# Designing a minibinder for a DsrE family protein

The target is a DsrE family protein from the Terrabacteria group.

Target sequence: MSKRFFVMISTDPDVDPTKCGVGLACAAQAVSDGHEVNVFFAAHAVKLLQEEYFEDFANVLPSGVARNLLNTVLEGSTGVHCSTGSQAGIGVTPENAQDVLIGGYELTWNGPPGVVALSSAADVTLAF

Starting binder: SDDEARELIANAFAGMLYLYMKENGTLDEETYDGFMELFSEYIDEYGFTPEEIYEVAQEYMEEH

Structure prediction before any mutation:
């Protein structure tokens, strides 16, 4: 039976890329299992949404796996959210996003009220 | 629930192994151990034995 998953990824990938990798794997698996998944990138984890940054991050996991996980999340999630405040803190805004962020997918710019709403509605919440 | 989160952790581990096999055509012991290490904190947190997690991976591979 389909469940509602909320997956928060907020760990700084420069500090603990392992947590970020497991978070992506869990989000991607929930999608593959046919669940409704909302993935929320916050704090320094918003760097994972940058095309150039993700290229470097993908070397943390065995060859080919990280990009496939990200593509699964971007293509199959009910929603992919990023923190507006976190993005602004590293110089990313809606105005320059298409020059920096991974393209071809809809990204919802969200914040603390969205975290409360999504986690309150979820059957399963996971944080990384 | 904790039961659902536990099941997801095991299936995420198995799914990563499956994805690796699909991309590379093989899975050696060092690569398996690398995925075990990657998930080790969560495997321990949810109380899996190495044998349990291995069996989940085997069943996942057979089904996919």
């Amino acid at each position: 039976m389909s469940k509602r998953f909320f997956v928060m990824i907020s760990t700084d990938p420069d500090v603990d890329p392992t947590k970020c990798g497991v978070g992506l794997a869990c989000a991607a698996q929930a999608v593959s299992d046919g669940h409704e998944v909302n993935v929320f990138f916050a704090a320094h984890a918003v760097k994972l949404l940058q095309e150039e940054y993700f290229e470097d991050f993908a070397n943390v996991l065995p060859s080919g796996v990280a990009r496939n996980l990200l593509n699964t999340v971007l293509e199959g999630s009910t929603g992919v959210h990023c923190s507006t405040g976190s993005q602004a803190g590293i110089g990313v805004t809606p105005e320059n996003a298409q020059d920096v962020l991974i393209g071809g997918y809809e990204l919802t710019w969200n914040g603390p009220p969205g975290v409360v709403a999504l986690s309150s509605a979820a059957d399963v919440t996971l944080a990384f | 629930s904790d039961d659902e989160a536990r099941e997801l952790i095991a299936n995420a581990f198995a799914g990563m192994l499956y994805l690796y096999m699909k991309e590379n055509g093989t899975l050696d012991e060092e690569t398996y151990d690398g995925f075990m290490e990657l998930f080790s904190e969560y495997i321990d947190e949810y109380g899996f034995t190495p044998e349990e997690i291995y069996e989940v991976a085997q069943e996942y591979m057979e089904e996919h």

All structures and binding changes here are computed predictions, not measurements.

## Helix 1 near target Cys26

Problem 1. The starting binder is the parent sequence until a variant improves on it. This trial puts serine in place of its Asn11, which touches target Gln29, and glycine in place of Ala12, which touches target Ala25, Cys26 and Gln29. Is predicted binding up, down or flat?

Solution. Down sharply, with no reliable bound structure. Glycine may loosen the helix, though either mutation could be responsible.

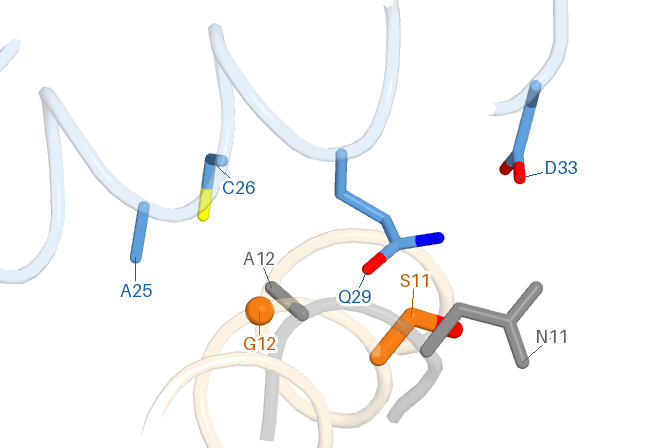
Binder Ser11 and Gly12 near target Ala25, Cys26 and Gln29, with old side chains gray, new ones orange and target residues blue. Throughout, dashed lines are the polar contacts of just the one model drawn; only those that persist from model to model count as bonds in the text.

Problem 2. The binder gets alanine in place of Glu4, which salt-bridges target Lys3, and phenylalanine in place of Leu8, which nestles among target Phe5, Cys26, Gln29 and Ala30. Where is this variant predicted to land relative to the parent sequence?

Solution. Far below it, and its placement is uncertain. Alanine cannot form the salt bridge, and the ring may crowd leucine's site.

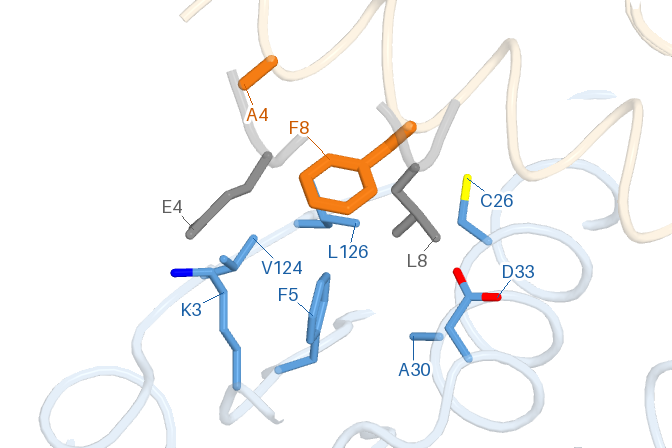
Binder Ala4 and Phe8 near target Lys3, Phe5, Cys26 and Ala30.

## The contact faces of helices 1 and 2

Problem 3. The binder takes isoleucine in place of Met36, which has no lasting target contact, and aspartate in place of Tyr42, which rests on target Val22 and Phe128. How does predicted binding shift, if at all?

Solution. It shifts strongly upward, and both mutations enter the parent sequence. Ile36 still lacks a consistent contact. Asp42 touches target Val22 and hydrogen-bonds to target Thr18, despite the like charge of target Asp16 nearby. Binder Ile9 and Phe13 now reach target Cys26 and Val22, respectively. A shorter residue at 42 may let the binder settle differently, but Ile36 could contribute too.

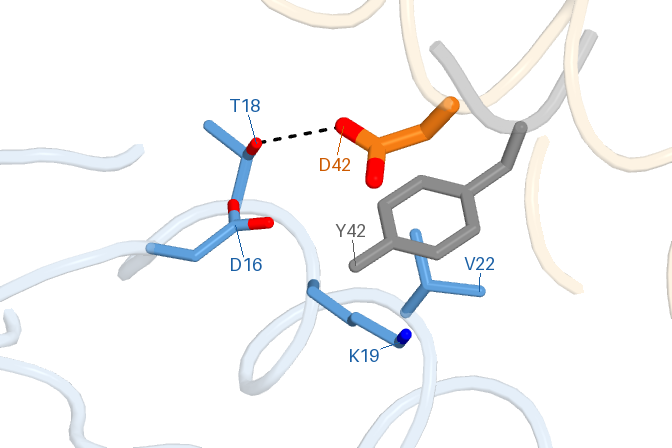
Aspartate in place of binder Tyr42 near target Asp16, Thr18 and Val22, with the old binder overlaid on the new pose.

Problem 4. The binder receives isoleucine in place of Tyr20, which touches target Pro62 and Ser63, and asparagine in place of Tyr46, which touches target Phe128. Is modelled binding up, down or flat?

Solution. Far down, without a dependable pose. Losing either aromatic ring could cost useful packing.

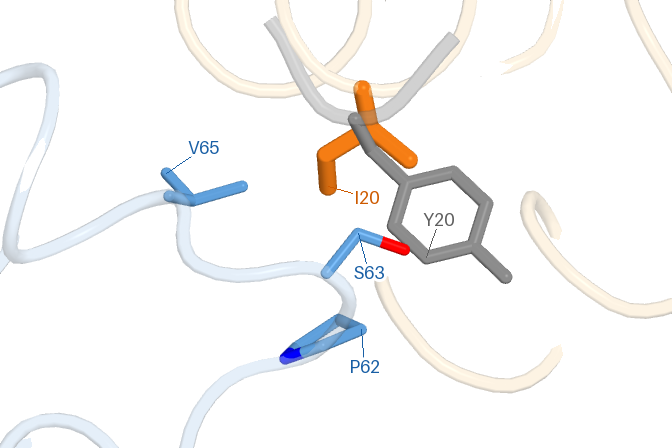
Isoleucine in place of binder Tyr20 near target Pro62, Ser63 and Val65.

Problem 5. Tyrosine goes in place of both binder Asn11, beside target Gln29, and binder Ala12, against target Ala25 and Cys26. Where does the prediction land relative to the parent sequence?

Solution. Far below it, with no convincing complex. Position 12 probably lacks room for a ring.

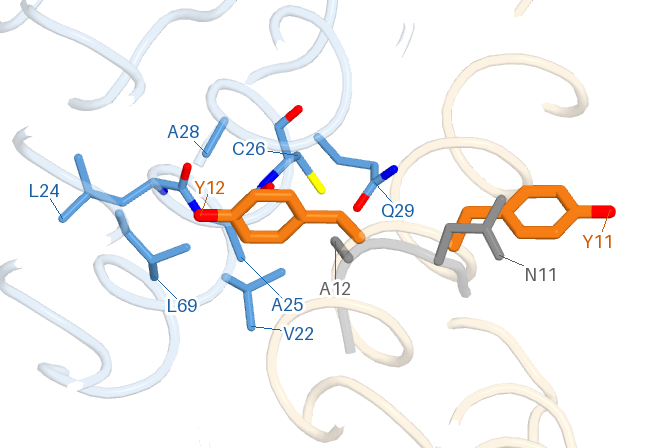
Binder Tyr11 and Tyr12, overlaid on the earlier pose, near target Ala25, Cys26 and Gln29.

Problem 6. This trial puts isoleucine in place of binder Tyr20, against target Pro62 and Ser63, and phenylalanine in place of binder Tyr32, which has no regular target contact. Does expected binding shift, and which way?

Solution. It shifts upward, and both mutations are carried forward. Ile20 meets target Pro62 and Val65, binder Leu19 also gains contact with that valine, and Phe32 has no stable partner on the target. Isoleucine plausibly suits this nonpolar patch, although Phe32 may help internally. In hindsight, Asn46 is the likelier culprit in trial 4.

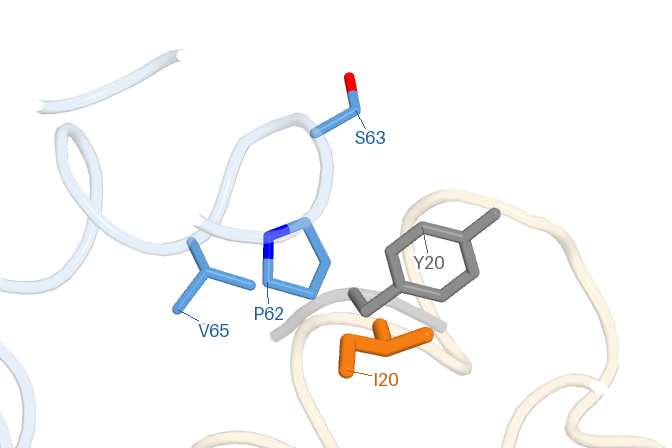
Isoleucine in place of binder Tyr20 beside target Pro62, Ser63 and Val65.

Problem 7. The binder gets proline in place of Leu19, which lies against target Val65, Asn68 and Leu69, and glutamine in place of Asp42, which hydrogen-bonds to target Thr18. Is predicted binding up, down or flat?

Solution. Down heavily. Gln42 keeps the hydrogen bond and reaches target Lys19, but Pro19 loses leucine's contacts and binder Ile20 leaves target Val65. Proline probably distorts the helix as well as removing nonpolar surface.

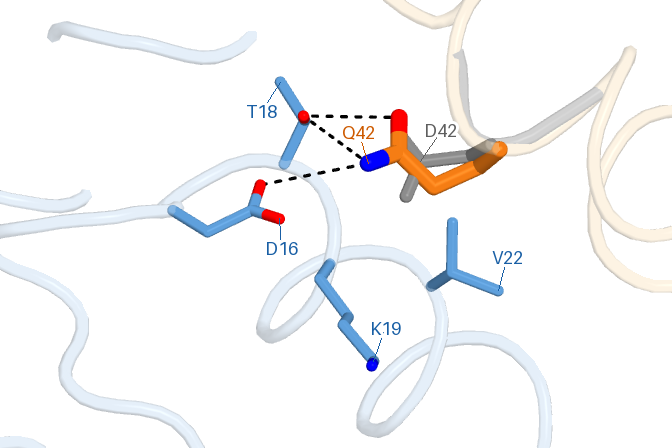
Glutamine in place of binder Asp42 near target Thr18, Lys19 and Val22.

Problem 8. The binder takes phenylalanine in place of Ala5, which grazes target Leu126, and leucine in place of Tyr46, now only brushing target Val22 and Phe128. Where does modelled binding land against the parent sequence?

Solution. Far below it, with no trustworthy pose. Such light contacts do not explain so large a drop.

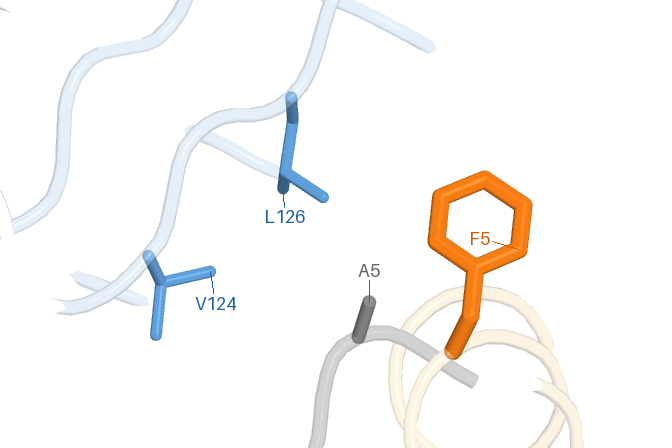
Phenylalanine in place of binder Ala5 near target Val124 and Leu126.

Problem 9. The binder receives aspartate in place of Glu23 and leucine in place of Asp42. The old residues hydrogen-bond to target Ser63 and Thr18, respectively. How does predicted binding shift, if at all?

Solution. It shifts downward. Asp23 only skims target Ser63, while Leu42 lies against target Thr18, Lys19 and Val22. Both hydrogen bonds disappear, and packing apparently fails to compensate.

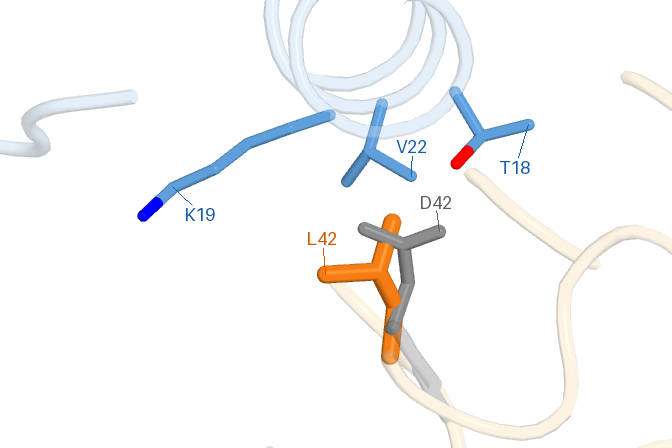
Leucine in place of binder Asp42 near target Thr18, Lys19 and Val22.

## Along the target helix from Thr18 to Cys26

Problem 10. The binder gets isoleucine in place of Ala12, against target Ala25 and Cys26, and histidine in place of Glu23, which hydrogen-bonds to target Ser63. Is computed binding up, down or flat?

Solution. Down steeply, with no credible docking. Branched isoleucine may be too bulky, and histidine may miss the hydrogen bond.

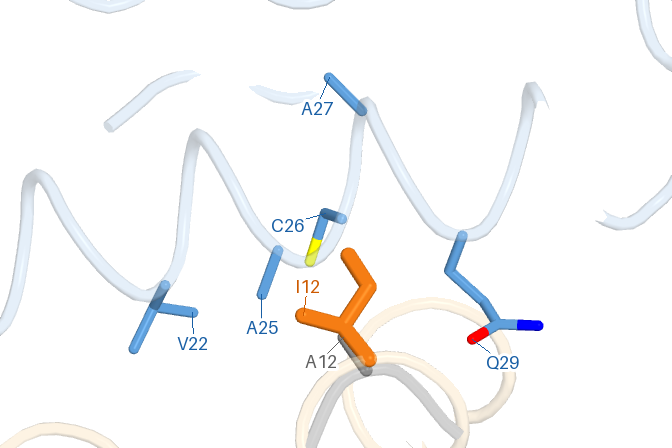
Isoleucine in place of binder Ala12, overlaid on the earlier pose, near target Ala25 and Cys26.

Problem 11. The binder takes valine in place of Ile9 and arginine in place of Ala12. Both old residues touch target Cys26. Where is the variant expected to land relative to the parent sequence?

Solution. Far below it, and no clear pose emerges. Arginine likely forces a long, charged chain into a tight, largely nonpolar site, while valine offers less packing surface.

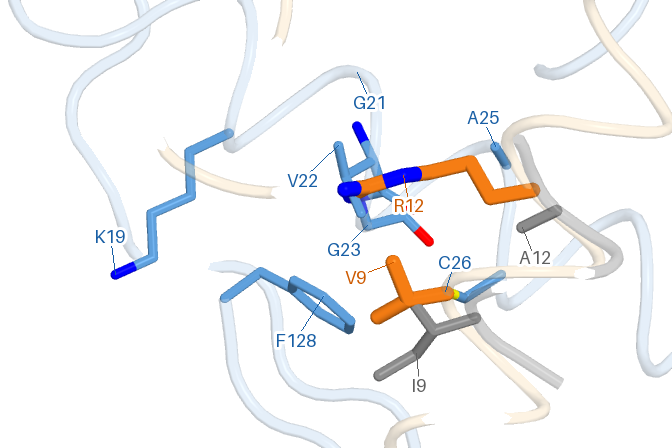
Binder Val9 and Arg12, overlaid on the earlier pose, near target Val22, Ala25 and Cys26.

Problem 12. The binder receives leucine in place of Phe39, which covers target Thr18, Val22 and Leu61, and aspartate in place of Glu45, which grazes target Lys19. How, if at all, does modelled binding shift?

Solution. It shifts far downward, leaving the complex uncertain. Both mutations look conservative, but leucine may underfill the space the ring occupies.

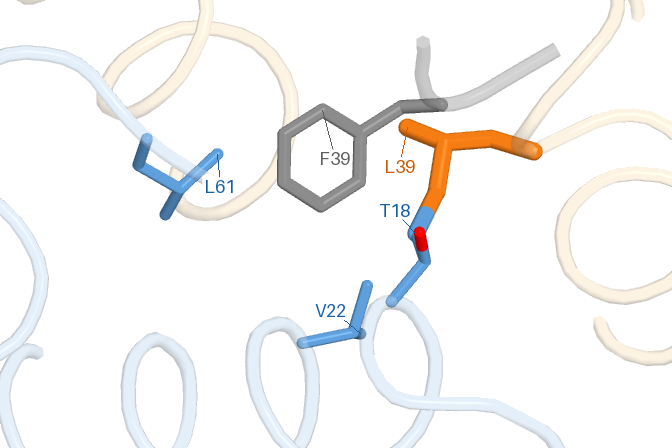
Leucine in place of binder Phe39 near target Thr18, Val22 and Leu61.

Problem 13. The binder gets aspartate in place of Glu4, the salt-bridge partner of target Lys3, and tryptophan in place of Ile9, against target Cys26. Is predicted binding up, down or flat?

Solution. Far down, with no reliable placement. Tryptophan may wedge the helices apart, and aspartate may fall short of the lysine.

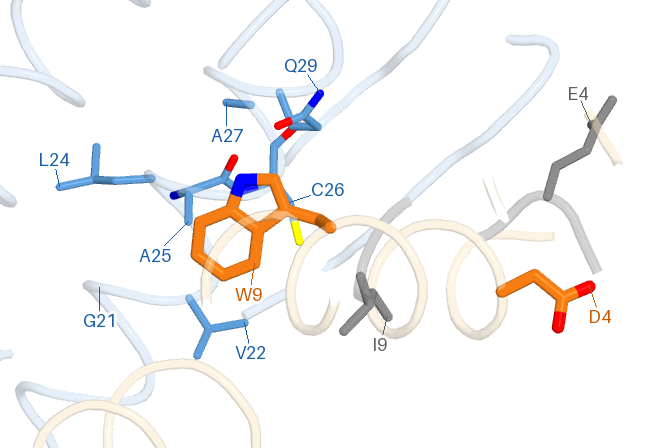
Binder Asp4 and Trp9, overlaid on the earlier pose, with target Val22, Ala25 and Cys26.

## The center and edges of the interface

Problem 14. The binder takes tyrosine in place of Ser1, which brushes target Asp123, and arginine in place of Asp42, which touches target Thr18 and Val22. Where does predicted binding land against the parent sequence?

Solution. Far below it. Tyr1 meets target Leu126 and hydrogen-bonds to the backbone of target Ala127, and Arg42 salt-bridges target Asp16. However, Arg42 sits near positive target Lys19 and lacks the hydrogen bond to target Thr18, while binder Leu8 loses target Cys26 and Ala30. These costs seem to outweigh the new contacts.

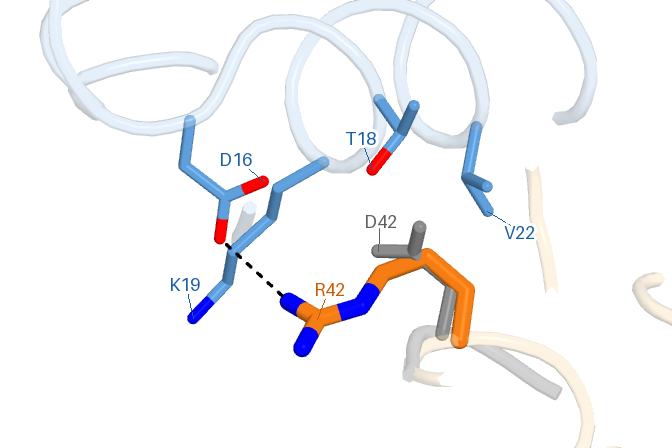
Arginine in place of binder Asp42 near target Asp16, Thr18 and Lys19.

Problem 15. The binder receives leucine in place of Ala12, against target Ala25 and Cys26, and aspartate in place of Phe39, against target Thr18, Val22 and Leu61. Does expected binding shift, and how?

Solution. It shifts sharply downward, without a dependable structure. Crowding at 12 and a buried charge at 39 are both plausible causes.

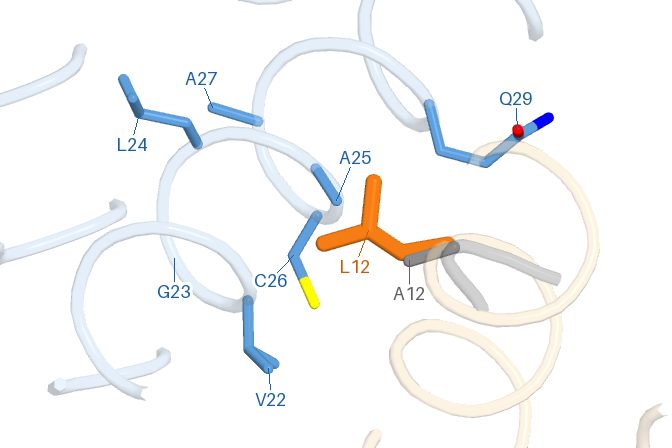
Leucine in place of binder Ala12, overlaid on the earlier pose, near target Ala25 and Cys26.

Problem 16. Glycine goes in place of both binder Ala5, which skims target Leu126, and binder Tyr46, which skims target Val22 and Phe128. Is modelled binding up, down or flat?

Solution. Down greatly, with no convincing pose. The glycines may destabilize their helices. Every variant lacking Tyr46 fares badly, suggesting a structural role, though none changes it alone.

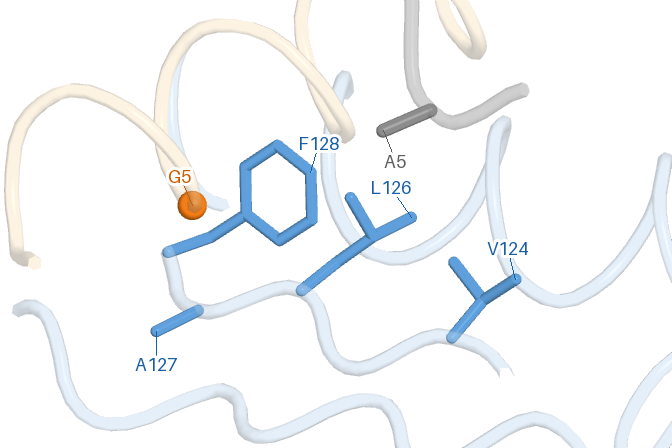
Glycine in place of binder Ala5, overlaid on the earlier pose, near target Val124 and Leu126.

Problem 17. The binder gets tyrosine in place of Asp42 and leucine in place of Tyr60, on helix 3. The old residues hydrogen-bond to target Thr18 and Gln29, respectively. Where does the prediction land relative to the parent sequence?

Solution. Far below it. Tyr42 hydrogen-bonds to target Asp16 instead and touches target Thr18, Lys19 and Val22, while Leu60 makes no lasting contact. Bulk at 42 and the lost bond at 60 may both matter.

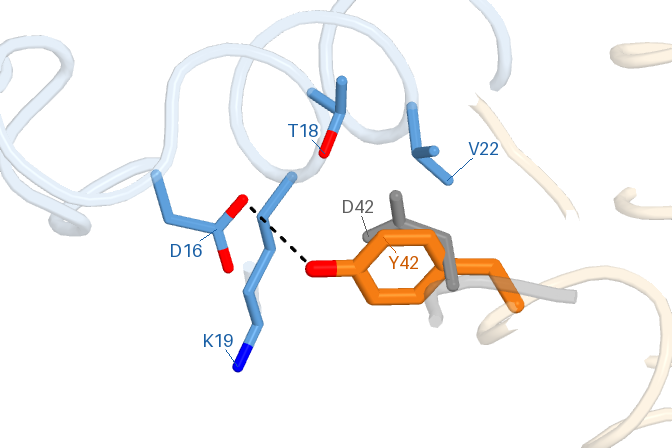
Tyrosine in place of binder Asp42 near target Asp16, Thr18, Lys19 and Val22.

## The whole interface

The best design comes from trial 6. It carries Ile20, Phe32, Ile36 and Asp42, has a confidently modelled interface, and is predicted to bind far better than the start.

Final binder: SDDEARELIANAFAGMLYLIMKENGTLDEETFDGFIELFSEDIDEYGFTPEEIYEVAQEYMEEH

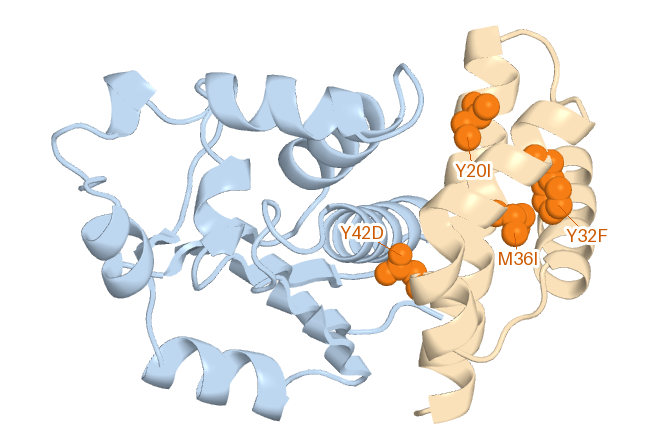
The final complex, with the target pale blue, the binder pale orange and side chains that differ from the start as orange spheres.

Because the mutations come in pairs, preferences at single positions are inferences. The predictions favor a nonpolar face on binder helix 1: small Ala12 with Leu8 and Ile9 around target Cys26, Phe13 against target Val22, and Met16, Leu19 and Ile20 around target Val65. On helix 2 they favor Leu38 and aromatic Phe39 against target Thr18 and Leu61, short, hydrogen-bonding Asp42, and keeping Tyr46. Binder Glu4, Glu23 and Tyr60 supply polar links to target Lys3, Ser63 and Gln29, respectively.

The predictions disfavor replacing binder Ala12, adding large rings at 8 or 9, shrinking or charging Phe39, enlarging Asp42, and introducing proline or glycine into the contacting helices.